# A nanobody against holo-[acyl-carrier-protein] synthase

Target, from Paenibacillaceae: MIIGIGLDVVEMERMARLLAGDTGRKFAERVLTAAELVHYAGMQPRRAVEFAAGRFAAKEAVVKAFGCGIGATVGFRDIELLPDPSGRPMCRLGADAWERLGLPEAGHSIHVAITHERKLAAATAIVETVNAG

Starting nanobody: EVQLVESGGGLVQAGGFLRLSCELRGSVLRVAASAWFRQAPGKEREFVAGMDSRTAYAEFVKGRFTISRDNAKSTVYLQMSSLKPEDTAIYFCARVALIRRGGQEEYKLYWGRGTQVTVSS

The site took in helical target residues, including Glu29, Leu37, Val38 and Arg77, and the strand residues Glu80, Leu82 and Arg92. All three nanobody CDRs and part of the framework faced it. Numbering runs sequentially along each chain, without an antibody scheme.

All structures and binding outcomes here were computer predictions, not measurements. Each variant was compared with the baseline, the best design up to that point.

## CDR3 near the target's Arg25 and Val38

With E105K, the binder was predicted to bind far worse. Glu105 had formed a salt bridge with the target's Arg25, while also lying near the target's Asp22. The lysine variant had no reliable pose, plausibly because it set two positive charges against each other.

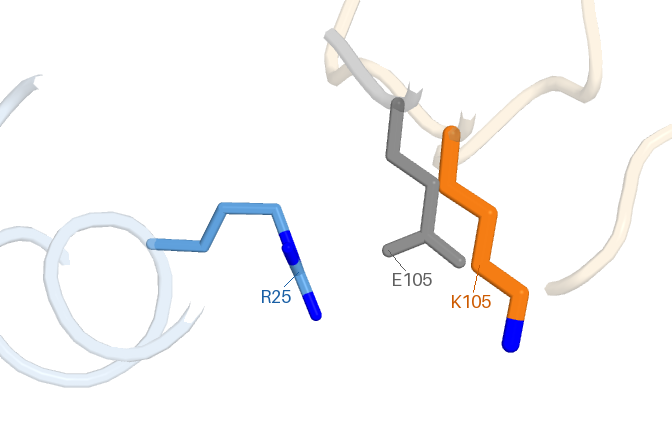
E105K beside the target's Arg25, with the old side chain gray, the new one orange and target residues blue. Each close-up shows one of several predicted models, with close polar atoms joined by dashes; the text goes by what most predictions agree on, which may be fewer bonds.

Variant A94S behaved as a severely compromised binder in the model. Ala94 had rested against the target's Val38, and with serine no dependable complex emerged. Serine adds only a hydroxyl, which suggested that this greasy spot tolerated polarity poorly.

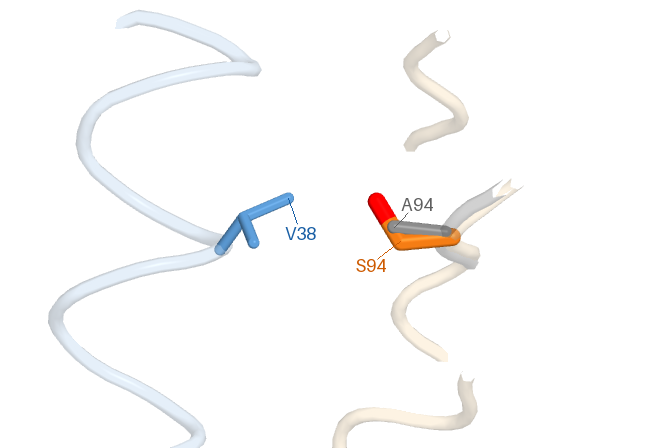
A94S beside the target's Val38.

The computed outcome for L109H was strongly negative for binding. Leu109 had covered the target's Val38 and Ala41, whereas the histidine variant could not be placed with confidence. A rigid, polar ring probably fitted that nonpolar surface badly.

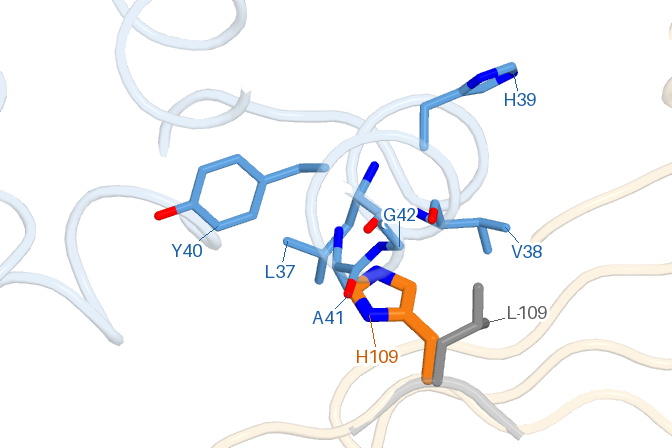
L109H with the target's Leu37 through Gly42.

## CDR2, CDR1 and the contacts around Glu29

Incorporating A56M greatly boosted predicted affinity. Ala56 in CDR2 had only grazed the target's Glu80, but methionine lay against Glu80, Arg92 and Gly94. Its long, flexible chain likely filled empty space, and even charged residues offer nonpolar carbon to pack on. This variant became the baseline.

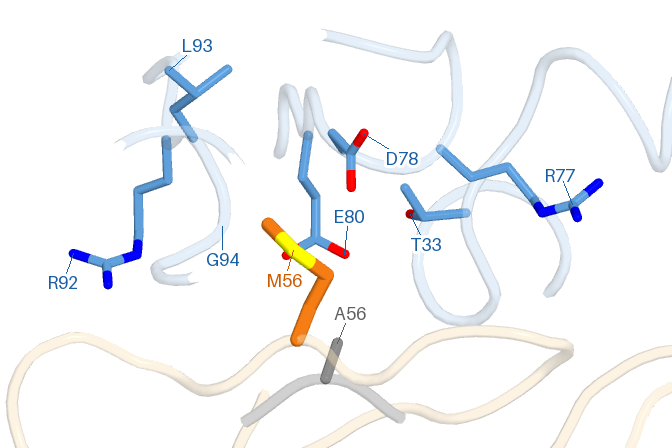
A56M among target residues including Glu80, Arg92 and Gly94.

With A32V added, the binder was expected to bind better, and the swap was kept. This CDR1 position touched the target's Glu29 both before and after. Elsewhere, the binder's Glu44 reached the target's Pro85, and its Val96 left the target's Leu37. Valine may have fitted more snugly, though the contacts did not clearly explain the gain.

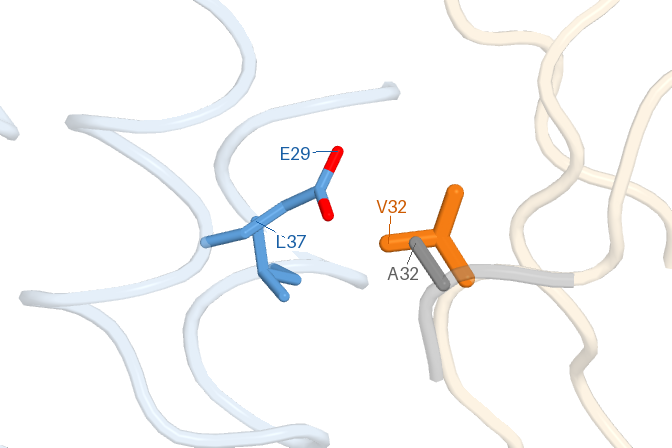
A32V with the target's Glu29 and Leu37.

Variant Y107H was modelled as a much poorer binder. Tyr107 in CDR3 had hydrogen-bonded to the target's Glu29 and the backbone of Arg25, and packed against both residues and Tyr40. Histidine gave no trustworthy pose, perhaps because its shorter ring could not span those partners in this baseline.

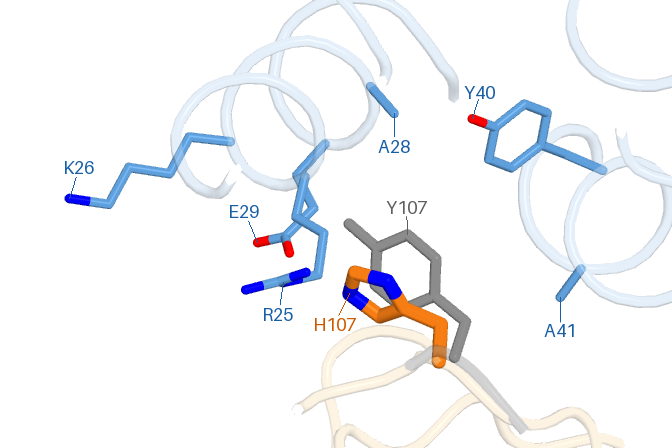
Y107H near the target's Arg25, Glu29 and Tyr40.

For S53G, the computed outcome was essentially flat. Ser53 in CDR2 had hydrogen-bonded to the target's Arg77, and glycine made no lasting contact. The binder's Asp52, however, gained a backbone hydrogen bond to Arg77 and contact with the target's Ala34, which may have compensated. Serine stayed.

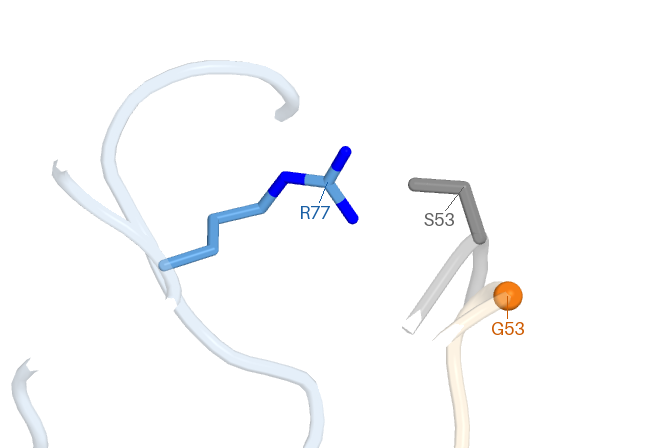
S53G beside the target's Arg77.

Incorporating Y107L sharply reduced predicted affinity. Leucine could supply neither tyrosine's flat ring nor its hydrogen bonding to the target's Glu29 and Arg25, and no convincing complex formed. Hydrophobic bulk alone seemed insufficient here.

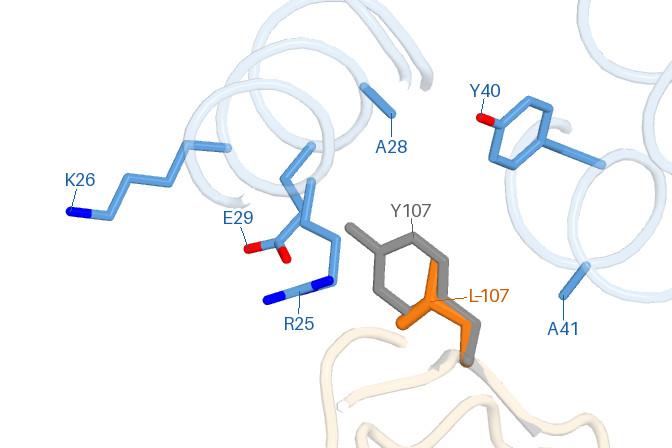
Y107L near the target's Arg25, Glu29 and Tyr40.

With R30K, the binder was predicted to bind about equally well. Lysine kept the salt bridge that Arg30 in CDR1 had made with the target's Glu29, so either positive side chain appeared to serve. The baseline retained arginine.

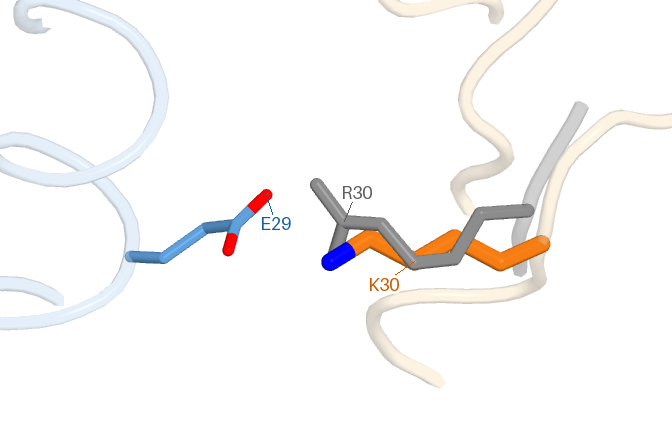
R30K beside the target's Glu29.

## The CDR3 and CDR2 flanks

Variant L98G behaved much like the baseline in the model and was not adopted. Leu98 had leaned on the target's Arg25, and glycine gave up that contact. The salt bridge between the binder's Glu105 and Arg25 disappeared too. Both thus looked dispensable, suggesting that E105K had suffered more from the added positive charge than from the missing bridge.

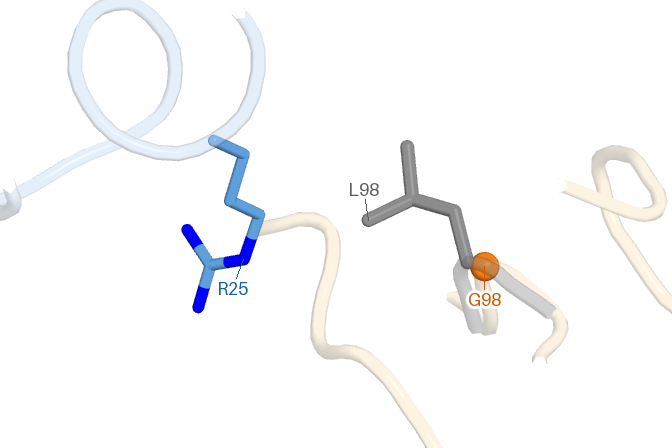
L98G beside the target's Arg25.

The computed outcome for A58E was heavily negative. Ala58 in CDR2 had just brushed the target's Arg92. Glutamate might have paired with that arginine, but it ended up near the target's Glu80, so repulsion was the likely cost. The binder's Glu44 also lost touch with the target's Pro85.

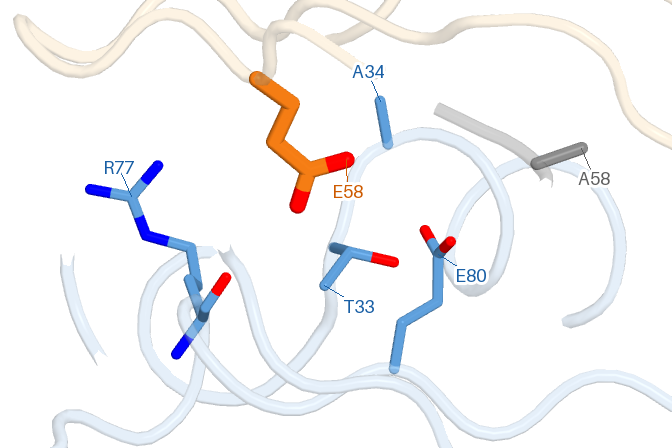
A58E with the target's Thr33, Ala34, Arg77 and Glu80.

Incorporating L109I reduced predicted affinity. Leucine had sat on the target's Val38, whereas isoleucine sat on Ala41. The binder's Met56 picked up the target's Arg92, but its Ala33, Glu44 and Val96 lost the target's Leu37, Pro85 and Ala41, respectively. Branching closer to the backbone may have nudged the binder out of position.

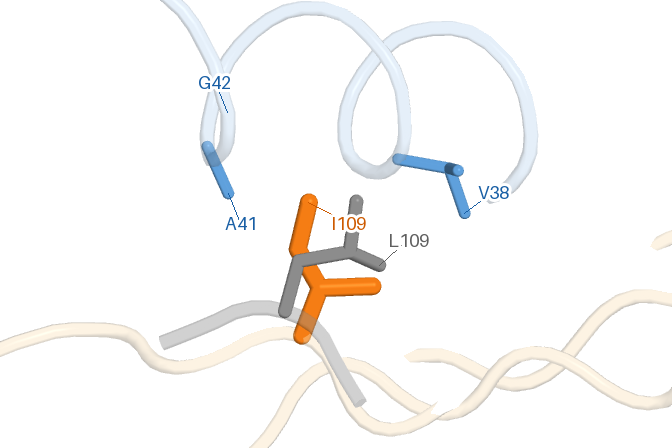
L109I with the target's Val38, Ala41 and Gly42.

With M51S, the binder was expected to bind about as well as before, and methionine remained. Both side chains only skimmed the target's Ala34. The binder's Glu44 left the target's Pro85, and its Tyr57 lost a backbone hydrogen bond to the target's Arg92, without evident cost.

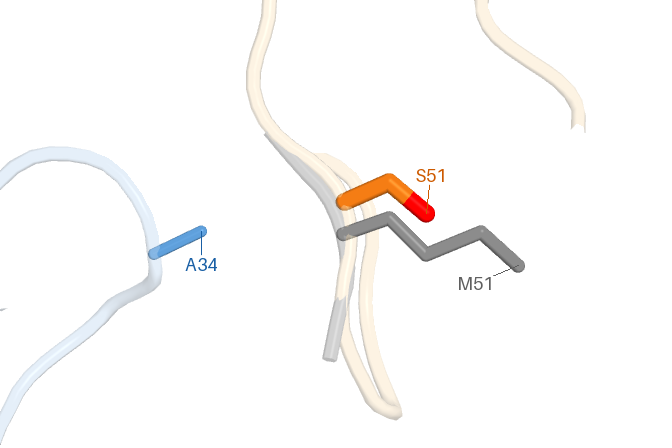
M51S beside the target's Ala34.

## The Val38 patch and the polar contacts around it

Variant V96K was modelled as a badly weakened binder. Val96 in CDR3 had nestled against the target's Val38 and Ala41, while the lysine variant found no reliable pose. Burying a long, charged side chain on this nonpolar patch was probably too costly.

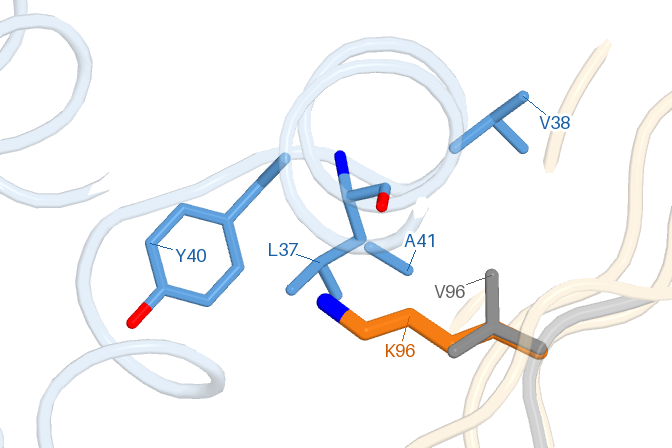
V96K with the target's Leu37, Val38, Tyr40 and Ala41.

For L109A, the computed outcome was positive for binding, and this variant became the baseline. Alanine only grazed the target's Val38 and Ala41, giving up leucine's packing on Val38. Meanwhile, the binder's Val96 shifted from the target's Ala41 to Leu37, and its Tyr107 gained Ala41. Together with the histidine and isoleucine results, this suggested a cramped position where a small residue let its neighbors settle.

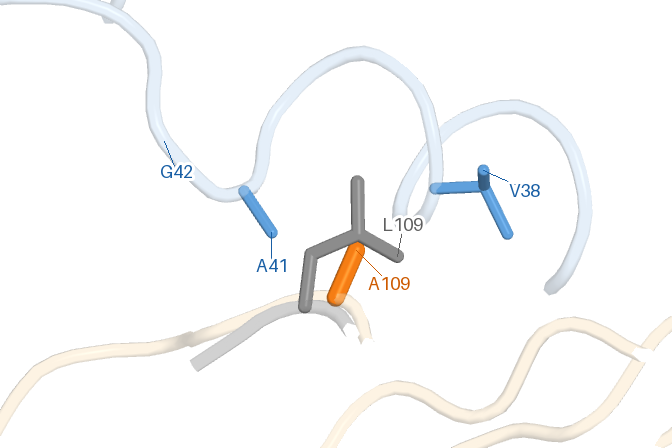
L109A with the target's Val38, Ala41 and Gly42.

Incorporating Y107H into this baseline left predicted affinity about the same. Tyrosine had been hydrogen-bonding to the target's Glu29 and packing on Glu29, Tyr40 and Ala41. Histidine kept both Glu29 interactions and traded the others for Arg25. Only L109A separated this variant from the earlier, far poorer Y107H, so the extra room may have let the shorter ring reach its partner. Tyrosine was retained.

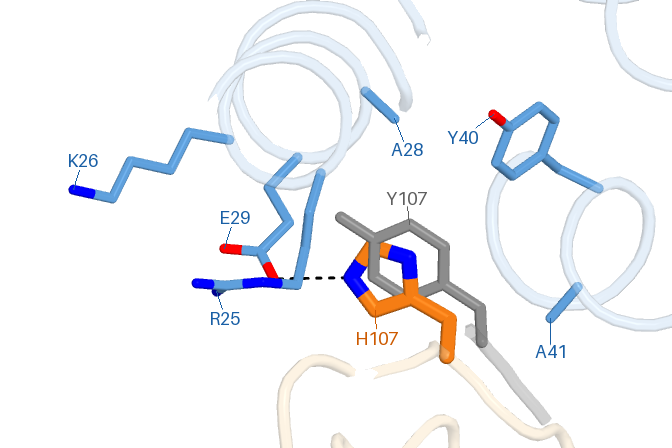
Y107H with the target's Arg25, Glu29, Tyr40 and Ala41.

With R54E, the binder was predicted to bind about equally well. Arg54 in CDR2 had packed on and salt-bridged the target's Asp78 while lying near the target's Arg100. Glutamate bridged to Arg77 instead but lay near Asp78, which the binder's Met56 now touched. Each charge met one attraction and one repulsion, which may explain the tie. Arginine stayed.

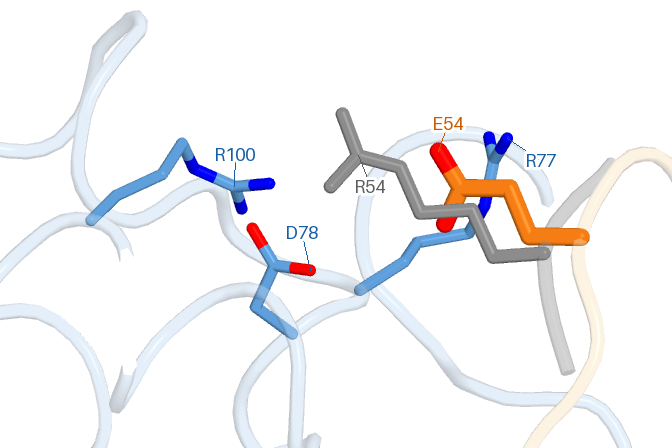
R54E with the target's Arg77, Asp78 and Arg100.

Variant A94F behaved as a far worse binder in the model. Where alanine had fitted against the target's Val38, phenylalanine yielded no credible complex. The ring was probably too large, and alongside A94S this pointed to a need for both small size and nonpolar character.

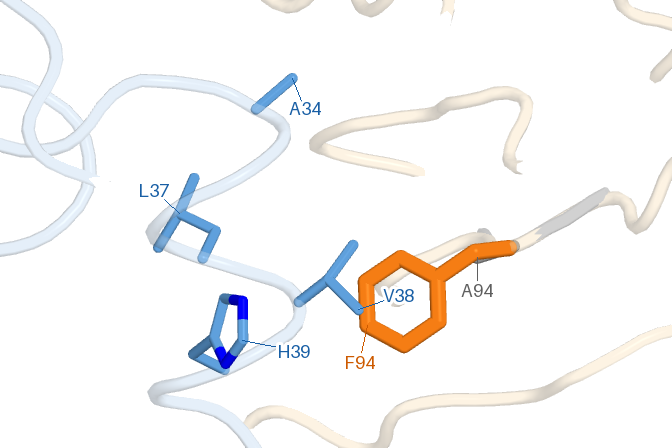
A94F with the target's Ala34, Leu37, Val38 and His39.

## The whole interface

The best design carried A32V/A56M/L109A. It had a confidently modelled interface and was predicted to bind far better than the starting nanobody.

Final nanobody: EVQLVESGGGLVQAGGFLRLSCELRGSVLRVVASAWFRQAPGKEREFVAGMDSRTMYAEFVKGRFTISRDNAKSTVYLQMSSLKPEDTAIYFCARVALIRRGGQEEYKAYWGRGTQVTVSS

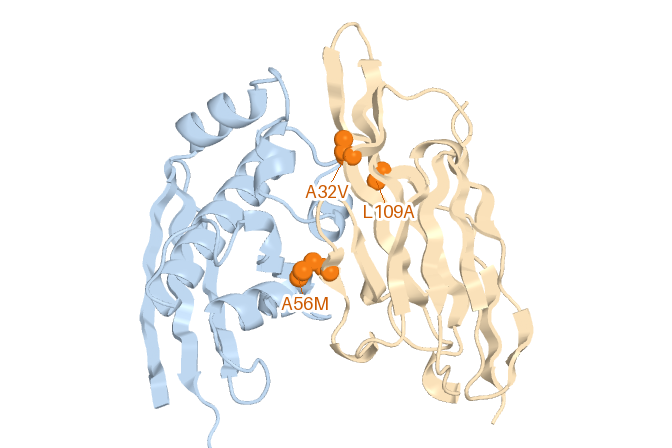
The final complex, with the target pale blue, the binder pale orange and the side chains changed from the start as orange spheres.

The predictions favored a close, nonpolar fit around the target's Leu37 and Val38. Binder Ala94 and Val96 supplied it, alongside framework Phe37 and Trp111, which were never varied. Position 109 did best with a small alanine. Near the target's Glu29, the predictions favored valine at binder position 32 and a hydrogen-bonding ring at 107, where tyrosine suited both backgrounds and histidine only the one with Ala109. Against the target's Glu80 and Gly94, they favored the reach of methionine at position 56.

Binder positions 30, 51, 53, 54 and 98 each tolerated the one swap tried. The predictions disfavored a hydroxyl or a large ring at 94, lysine at 96, histidine or isoleucine at 109, and leucine at 107 alongside Leu109. They also argued against a positive charge at 105 near the target's Arg25, and a negative charge at 58 near the target's Glu80.